# Side-chain changes in a minibinder against an archaeal AsnC/Lrp ligand-binding domain

The target, from an archaeal AsnC/Lrp transcription regulator: MEEKDKKEYEEVISSYYGDEQVAALVTFKIDTKGSDSVARRIASSEHIEDVFLVTGDTDIIAKARFPSYAALKKFIVDDVADIDGVKETKTFMVVTTFKERGKIREEEEEPKK

The starting binder, 72 residues long: MSEREFKRKLMELEIRFENGEAESEEEIEEFKEEALELAEEYGEDGEELEKYLKIVRAIIKDFERRLEAKNQ

A model of the two together, with the target as the first chain:
């Protein structure tokens, strides 16, 4: 019954949001032991494009690109739980990419009128 | 254009939920109200409003399901 409700939600969201790619930055707070091993595990995950150990209030920042919003949701709700050592994540969806890997980017205009 | 903005704001709301911005029952009710307000703000006619409310209700049901799982 709960699984049926989750499945219904996933079907509605996939149908409505469709297959438009979404990019996100995900921050990971981790146990201080094993930072490198956690970063390597994150780097092995599907859809992850870049992973960085950083200074400051979070430990790892990853840039990811998902084929759909549904894929993003599955990652942050389900897949992260399988990565040992992750204490907390925050997700920031990319609205517009202005420059990436040293190249200026501009998002295409909205679909034709 | 308004539907594209609706989708973005709805996704943002869901991500805010996943980032832990709604922990108490009161905060979850506020998120549910915010979702309903988005549908009402962006639904320009009855047909569009009904479409958006269908999506918002599915999201609200998911918020409620997630809350119930926490309380078990």
């Amino acid at each position: 019954m709960e699984e049926k409700d989750k499945k219904e939600y996933e079907e509605v969201i996939s149908s409505y949001y469709g297959d438009e790619q979404v990019a996100a930055l995900v921050t990971f707070k981790i146990d201080t032991k094993g930072s490198d091993s956690v970063a390597r595990r994150i780097a092995s995950s599907e859809h992850i494009e870049d992973v960085f150990l950083v200074t400051g209030d979070t430990d790892i920042i990853a840039k990811a690109r998902f084929p759909s919003y549904a894929a993003l949701k599955k990652f942050i709700v389900d897949d992260v739980a399988d990565i040992d050592g992750v204490k907390e994540t925050k997700t920031f969806m990319v609205v517009t990419t202005f420059k990436e890997r040293g190249k200026i980017r501009e998002e295409e205009e909205e679909p034709k009128k | 254009m308004s539907e594209r903005e609706f989708k973005r704001k709805l996704m943002e709301l869901e991500i805010r939920f996943e980032n832990g911005e709604a922990e108490s029952e009161e905060e979850i009710e506020e998120f549910k109200e915010e979702a309903l307000e988005l549908a009402e703000e962006y639904g320009e006619d009855g047909e569009e409003l009904e479409k958006y409310l269908k999506i918002v209700r599915a999201i609200i049901k998911d918020f409620e399901r997630r809350l119930e799982a926490k309380n078990q």

The binder uses its first and third helices. Helix 3 lies along the target helix bearing Tyr9, Val12, Ile13 and Tyr16. Helix 1 runs from the target's Tyr16 and Tyr17 across Tyr69, Lys73 and Ile76, and meets the strand carrying Thr91 and Met93.

Nothing here was measured: all structures and binding effects are computational predictions. Each trial modifies the template, meaning the best design so far, and is compared with it.

## Trial 1: Arg65→Pro/Arg66→Phe

This variant's affinity is estimated to be far lower than the template's. In helix 3, Arg65 rests against the target's Lys6, while Arg66 sits near the like-charged target Lys73. Removing that repulsion sounds helpful, but no reliable complex emerges. Proline, lacking a backbone NH, may disrupt the helix.

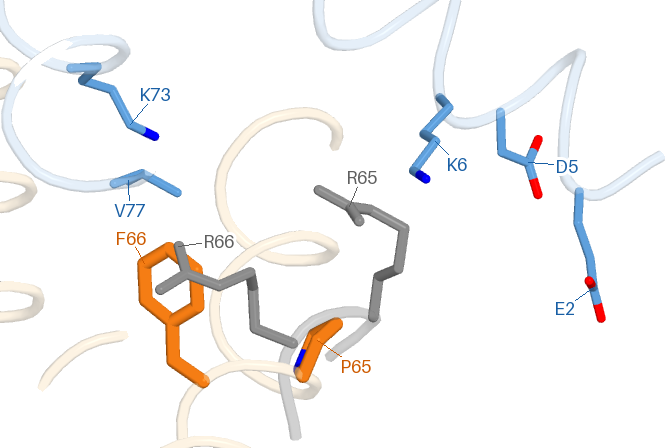
Arg65→Pro/Arg66→Phe near target Lys6 and Lys73, with old side chains gray, new ones orange and target residues blue. These views use one predicted model apiece and draw its polar contacts as dashes; the description keeps to bonds found in a majority of the models.

## Trial 2: Glu18→Lys/Gln72→Tyr

One would expect this variant to bind much more weakly than the template. Glu18, in helix 1, forms a salt bridge with the target's Lys73 and touches its Ile76; terminal Gln72 has no lasting partner. The variant cannot be placed with confidence, perhaps because lysine turns an attraction into a repulsion.

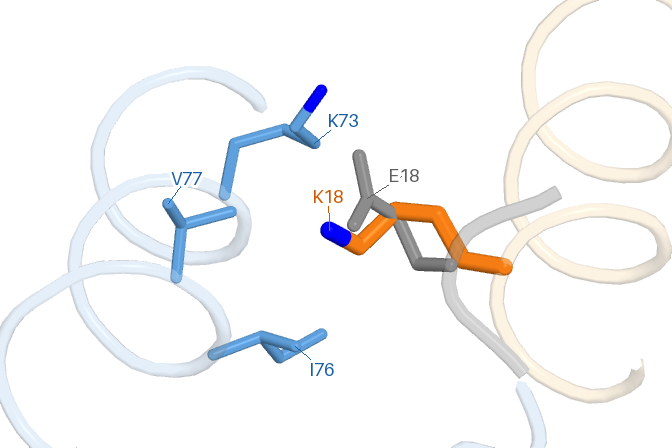
Glu18→Lys beside target Lys73, Ile76 and Val77.

## Trial 3: Met11→Phe/Glu18→Met

The interface after this pair is plausibly far less stable. Met11, midway along helix 1, nestles among the target's Tyr17, Tyr69 and Met93. A rigid ring may fit there poorly, and methionine at 18 cannot make the salt bridge. With no dependable pose, I cannot separate the two.

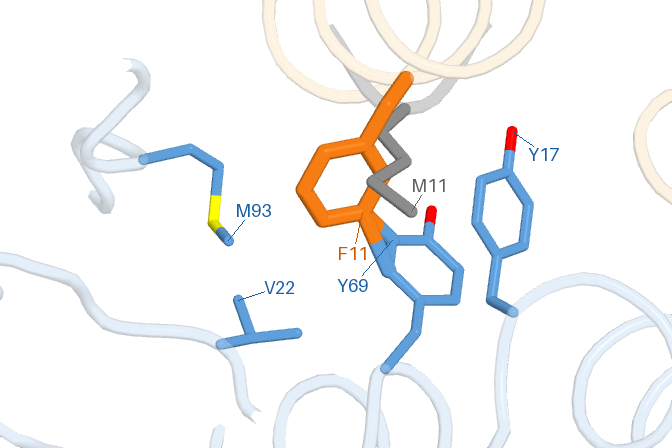
Met11→Phe among target Tyr17, Val22, Tyr69 and Met93.

## Trial 4: Lys7→Leu/Glu18→Pro

For binding, these changes presumably make the design inferior to the template. Leu7, in helix 1, still touches the target's Tyr16 and Tyr17 but lacks lysine's hydrogen bond to the Tyr16 backbone. Pro18 gives up target Lys73 and meets target Glu88 as the binder shifts. The binder's Glu3 and Phe6 also release Tyr16.

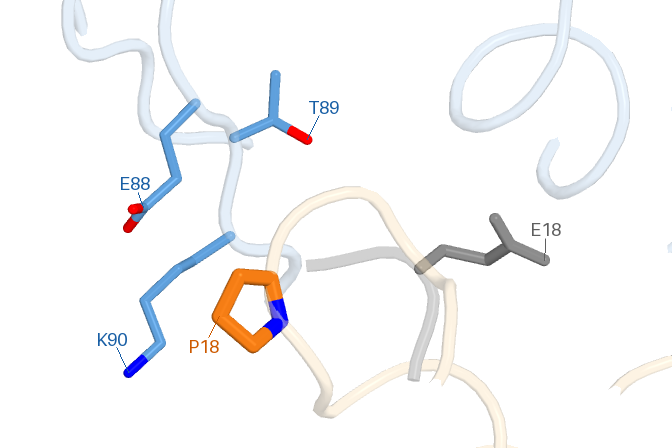
Glu18→Pro near target Glu88, Thr89 and Lys90, with the old binder superposed on the new pose.

## Trial 5: Met11→Ile/Ala58→Met

The way I read the prediction, this pair is a non-event for binding. Ile11 keeps methionine's partners. In helix 3, Met58 reaches beyond the target's Val12 to its Glu8 and Tyr9, and the binder's Lys61 pairs with target Asp5. The added contact brings no evident benefit, and the template stays.

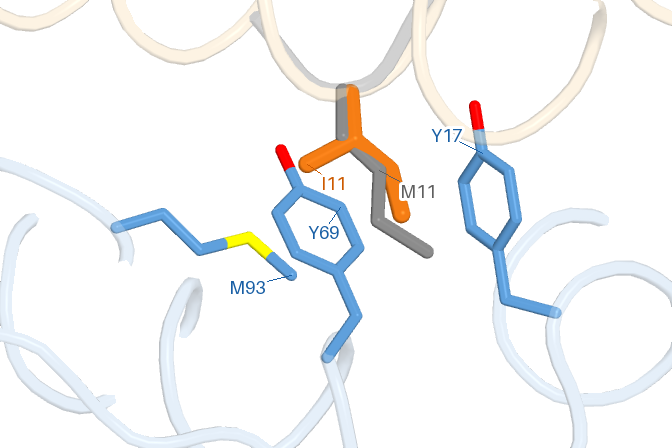
Met11→Ile against target Tyr17, Tyr69 and Met93.

## Trial 6: Arg8→Glu/Leu10→Trp

Affinity here is estimated to fall far below the template's. In helix 1, Arg8 leans on the target's Val95 and Leu10 only grazes its Tyr17. No trustworthy pose is found. Reversing a charge near an acidic target loop could be responsible, as could tryptophan's bulk.

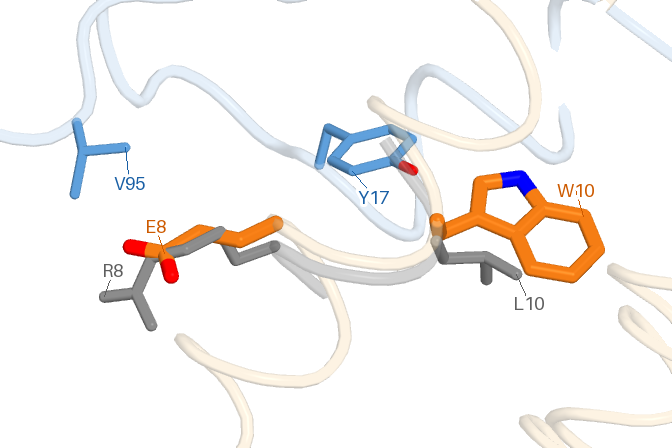
Arg8→Glu/Leu10→Trp near target Val95 and Tyr17.

## Trial 7: Lys7→Leu/Gln72→Tyr

One would expect this variant to bind more weakly than the template. Tyr72 stays clear of the target. As in trial 4, Leu7 forfeits the hydrogen bond to the target's Tyr16 backbone, and the binder's Glu3 and Phe6 lose that residue too. The repetition suggests that Lys7 helps seat this end of helix 1.

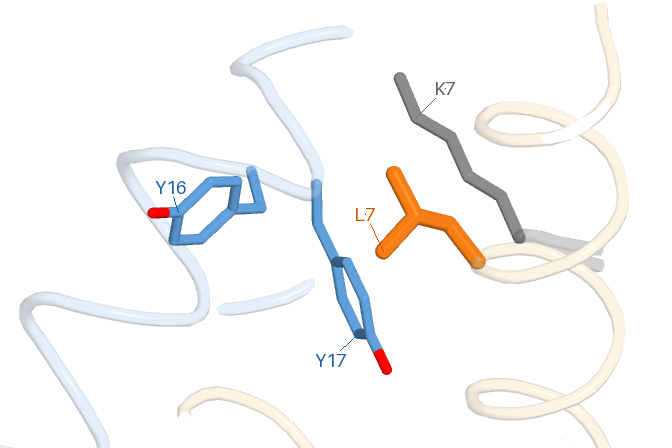
Lys7→Leu beside target Tyr16 and Tyr17.

## Trial 8: Lys54→Tyr/Ala58→Val

The interface is plausibly more stable after these changes. Lys54 had no consistent partner, whereas Tyr54 covers the target's Val12 and hydrogen-bonds to its Glu8. One turn along helix 3, Val58 extends alanine's Val12 contact to target Glu8 and Tyr9. The binder's Ile59 also reaches Tyr9, and its Lys61 pairs with Glu8. The two helices seem to fit more closely, and this pair is carried forward as the new template.

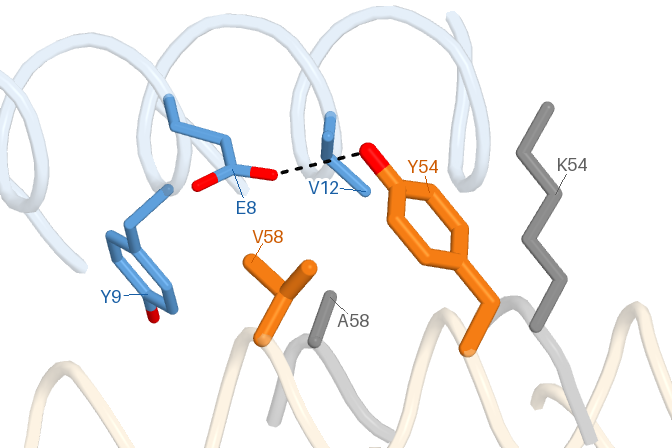
Lys54→Tyr/Ala58→Val against target Glu8, Tyr9 and Val12.

## Trial 9: Val58→Asn/Lys61→His

As a binder, this variant is presumably far inferior to the template. Polar Asn58 retains only the target's Tyr9, and His61 loses both the salt bridge to target Glu8 and the contact with target Asp5. The binder moves, and its Glu3 and Phe6 leave the target's Tyr16. Either change could have loosened helix 3.

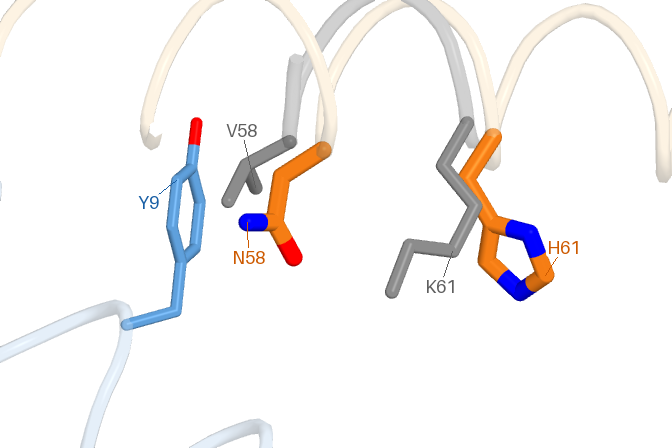
Val58→Asn/Lys61→His near target Tyr9, with the old binder overlaid on the new pose.

## Trial 10: Glu14→Ala/Tyr54→Lys

As I see the prediction, this is a large loss for binding. Glu14, in helix 1, hydrogen-bonds to the target's Tyr69 and pairs with its Lys73; alanine does neither. Restoring Lys54 also removes tyrosine's hold on target Glu8 and Val12. Both helices give up contacts, so the cost may be shared.

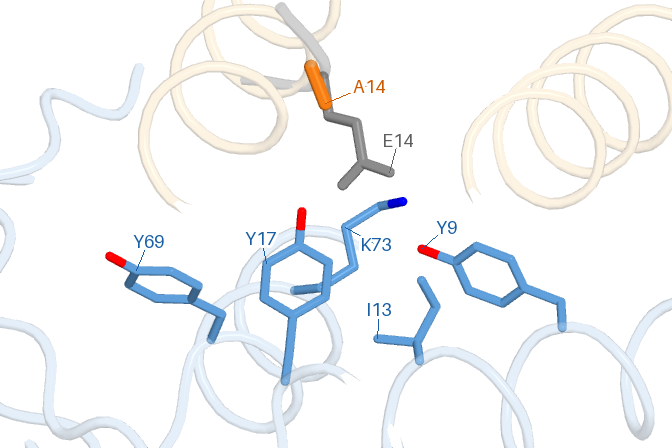
Glu14→Ala amid target Tyr9, Ile13, Tyr17, Tyr69 and Lys73.

## Trial 11: Met11→Leu/Val58→Tyr

This variant's estimated affinity is much lower than the template's. Both new side chains keep their predecessors' partners, but hydrogen bonds disappear from binder Glu14 to target Tyr69 and from binder Tyr54 to target Glu8. Tyrosine may be too bulky at 58, though leucine's shape at 11 could also matter.

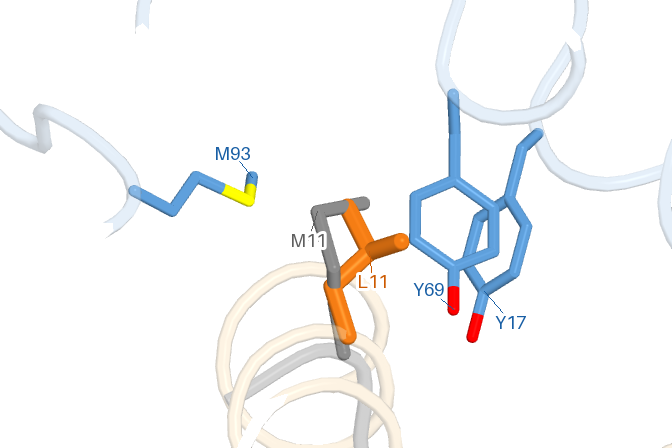
Met11→Leu against target Tyr17, Tyr69 and Met93.

## Trial 12: Asn19→Leu/Phe63→Trp

One would expect this variant to bind more tightly than the template. At the end of helix 1, Asn19 hydrogen-bonds to the target strand at Lys90 and Thr91; Leu19 instead makes a nonpolar contact with target Ile76. In helix 3, Phe63 brushed target Lys73, while Trp63 has no persistent target contact.

The binder settles differently. Its Arg8 gains a salt bridge to target Glu20 and contact with Met93, its Glu5 meets target Val95, and its Glu14 leaves target Tyr69. This reseating may explain the gain, though neither change can claim it alone. Both enter the template.

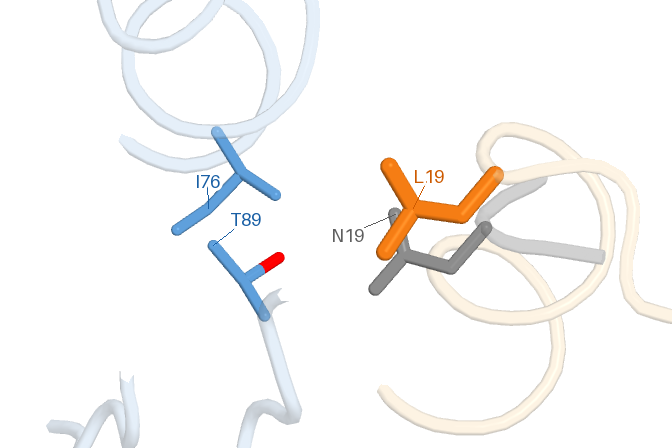
Asn19→Leu near target Ile76 and Thr89, with the old binder superposed on the new pose.

## Trial 13: Glu3→Asp/Val58→Thr

The interface now is plausibly far less stable. Asp3, early in helix 1, preserves glutamate's hydrogen bond to the target's Tyr16. Thr58 loses target Ile13, and the salt bridge from binder Glu48 to target Lys113 disappears. A hydroxyl may be unwelcome where valine's methyl sat, but these modest differences hardly explain so large a drop.

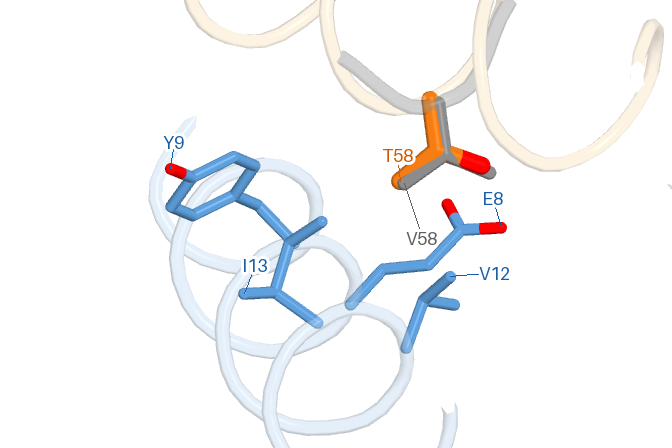
Val58→Thr against target Glu8, Tyr9, Val12 and Ile13.

## Trial 14: Met11→Phe/Glu47→Lys

In binding terms, this pair presumably leaves the design far inferior to the template. Position 47, in helix 3, is off the interface with either residue. Phe11 trades the target's Val22 for Leu72 and Lys73, while the binder's Glu14 and Ile15 lose contacts with target tyrosines. The ring seems to make room at its neighbors' expense.

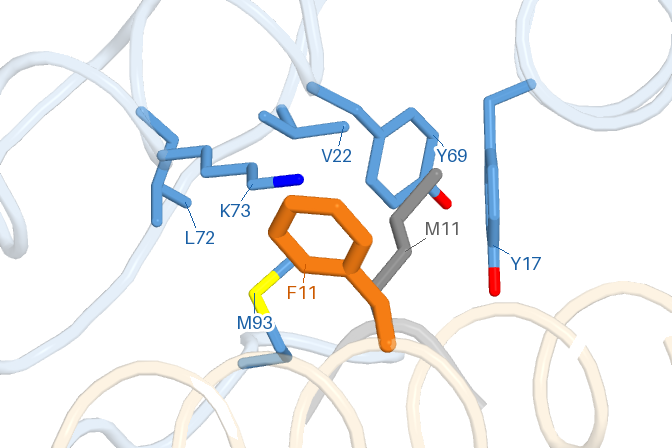
Met11→Phe among target Tyr17, Val22, Tyr69, Leu72, Lys73 and Met93.

## Trial 15: Met11→Phe/Asp62→His

My reading is a large predicted loss for binding. His62, in helix 3, touches the target's Tyr9 as aspartate did. Phe11 again misses target Val22, and the binder's Glu14 loses its hydrogen bond to target Tyr17. Phenylalanine has now fared badly alongside three different changes, making it the likely cause.

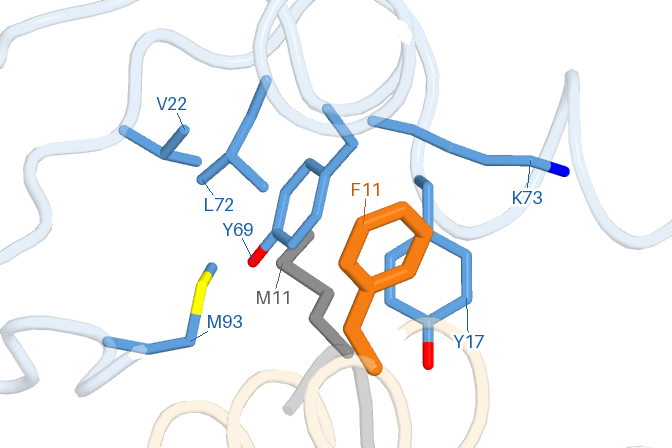
Met11→Phe surrounded by target Tyr17, Val22, Tyr69, Leu72, Lys73 and Met93.

## Trial 16: Glu14→Arg/Glu68→Leu

The affinity is estimated to be far below the template's. Position 68, late in helix 3, stays out of contact. In the template, Glu14 hydrogen-bonds to the target's Tyr9 and Tyr17; arginine keeps only the Tyr9 bond and spreads toward target Ile13 and Tyr69. The binder's Val58 and Ile59 each lose a contact, suggesting that the longer, positive side chain disturbs the fit.

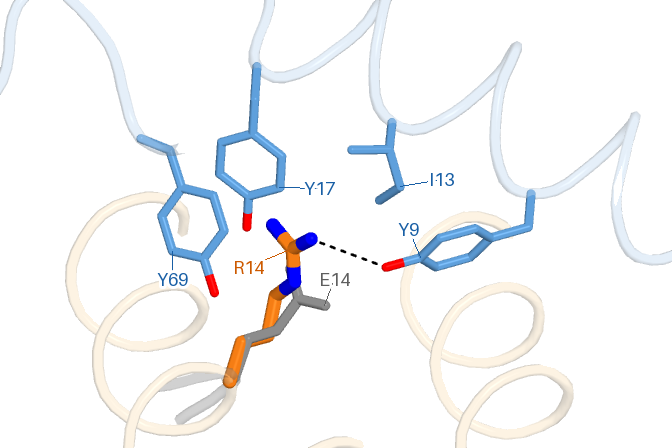
Glu14→Arg among target Tyr9, Ile13, Tyr17 and Tyr69.

## Trial 17: Phe6→Tyr/Glu44→Asp

One would expect this variant to bind about as tightly as the template. Tyr6, in helix 1, lies against the target's Tyr16 as phenylalanine does, so the extra hydroxyl appears tolerated. Loop residue 44 loses only a glancing contact with target Lys113. Binder Val58 slips off target Ile13 without evident cost, which cautions against blaming that loss in other trials. The template stays.

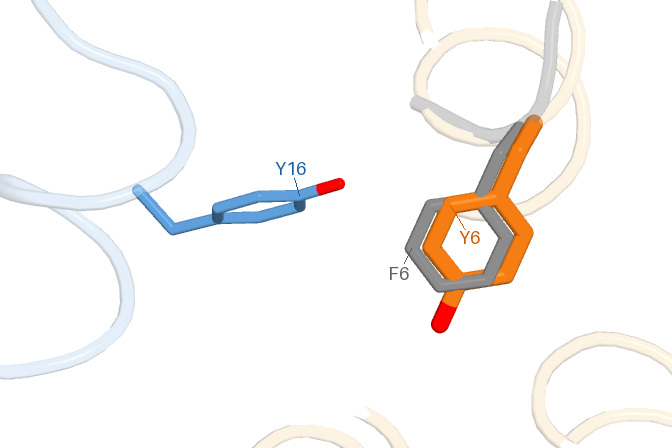
Phe6→Tyr beside target Tyr16.

## Trial 18: Glu14→Thr/Glu18→Asp

With these changes the interface is plausibly less stable. Thr14 loses the hydrogen bonds to the target's Tyr9 and Tyr17. Asp18 keeps the salt bridge to target Lys73 but no longer lies against that residue or Val77. Both replacements are shorter than glutamate, so reach appears to matter as well as charge.

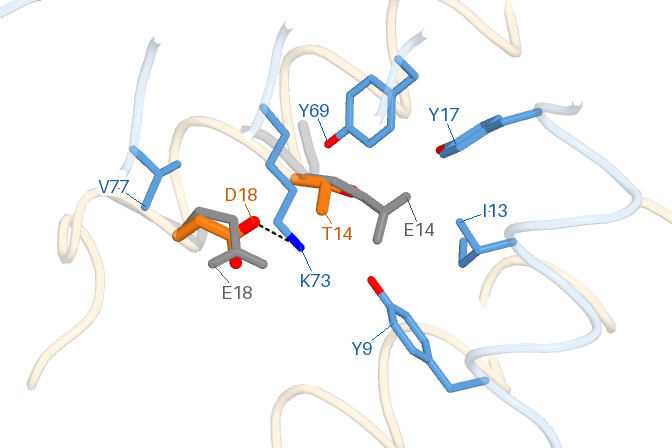
Glu14→Thr/Glu18→Asp facing target Tyr9, Tyr17, Tyr69, Lys73 and Val77.

## Trial 19: Glu3→Tyr/Glu12→Asn

This variant is presumably far inferior to the template as a binder. Position 12, in helix 1, only skims the target strand either way. Tyr3 hydrogen-bonds to the backbone of the target's Tyr16 but no longer rests against that residue, and the binder's Phe6 and Lys7 lose it altogether. The large ring probably upsets this cluster.

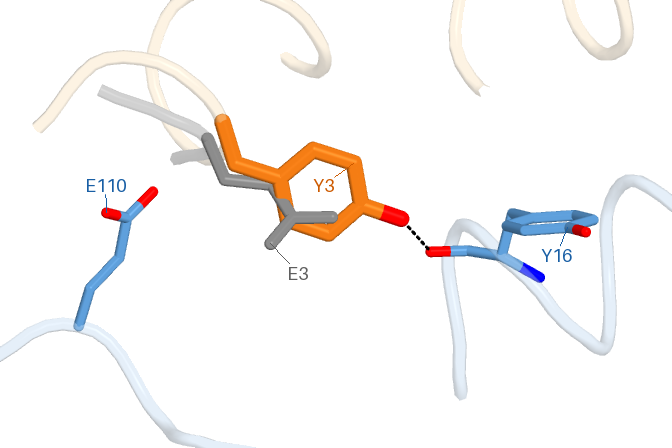
Glu3→Tyr near target Tyr16 and Glu110.

## What the target wants from a binder

The best design comes from trial 12 and carries Asn19→Leu/Lys54→Tyr/Ala58→Val/Phe63→Trp. It is predicted to bind far better than the starting design, with a confidently modelled interface.

Its sequence: MSEREFKRKLMELEIRFELGEAESEEEIEEFKEEALELAEEYGEDGEELEKYLYIVRVIIKDWERRLEAKNQ

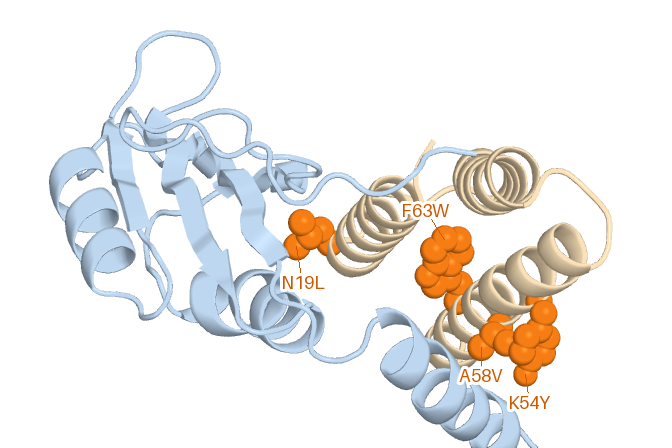
The final complex, with the target pale blue, the binder pale orange and side chains that differ from the start as orange spheres.

On helix 1, the predictions favor Glu3, an aromatic residue at 6 and Lys7 gathered around the target's Tyr16, with Arg4 and Arg8 pairing with target Glu20. Position 11 suits methionine between the target's Tyr17, Tyr69 and Met93; isoleucine looked tolerable on the starting design. Full-length glutamates are favored at 14, hydrogen-bonding to target Tyr9 and Tyr17, and at 18, pairing with target Lys73. Nonpolar Ile15 and Leu19 cover the target helix from Tyr69 to Ile76.

On helix 3, they favor Tyr54 and compact, nonpolar Val58 over the target's Glu8, Tyr9 and Val12, supported by Ile59 and by Lys61 pairing with Glu8. Trp63 accompanies Leu19, but its own contribution is unknown.

The predictions argue against proline in the contacting helices, phenylalanine at 11, leucine at 7, polar or bulky aromatic residues at 58, and replacing glutamate at 3, 14 or 18. Since every change came in a pair, the warnings that recur across trials deserve the most weight.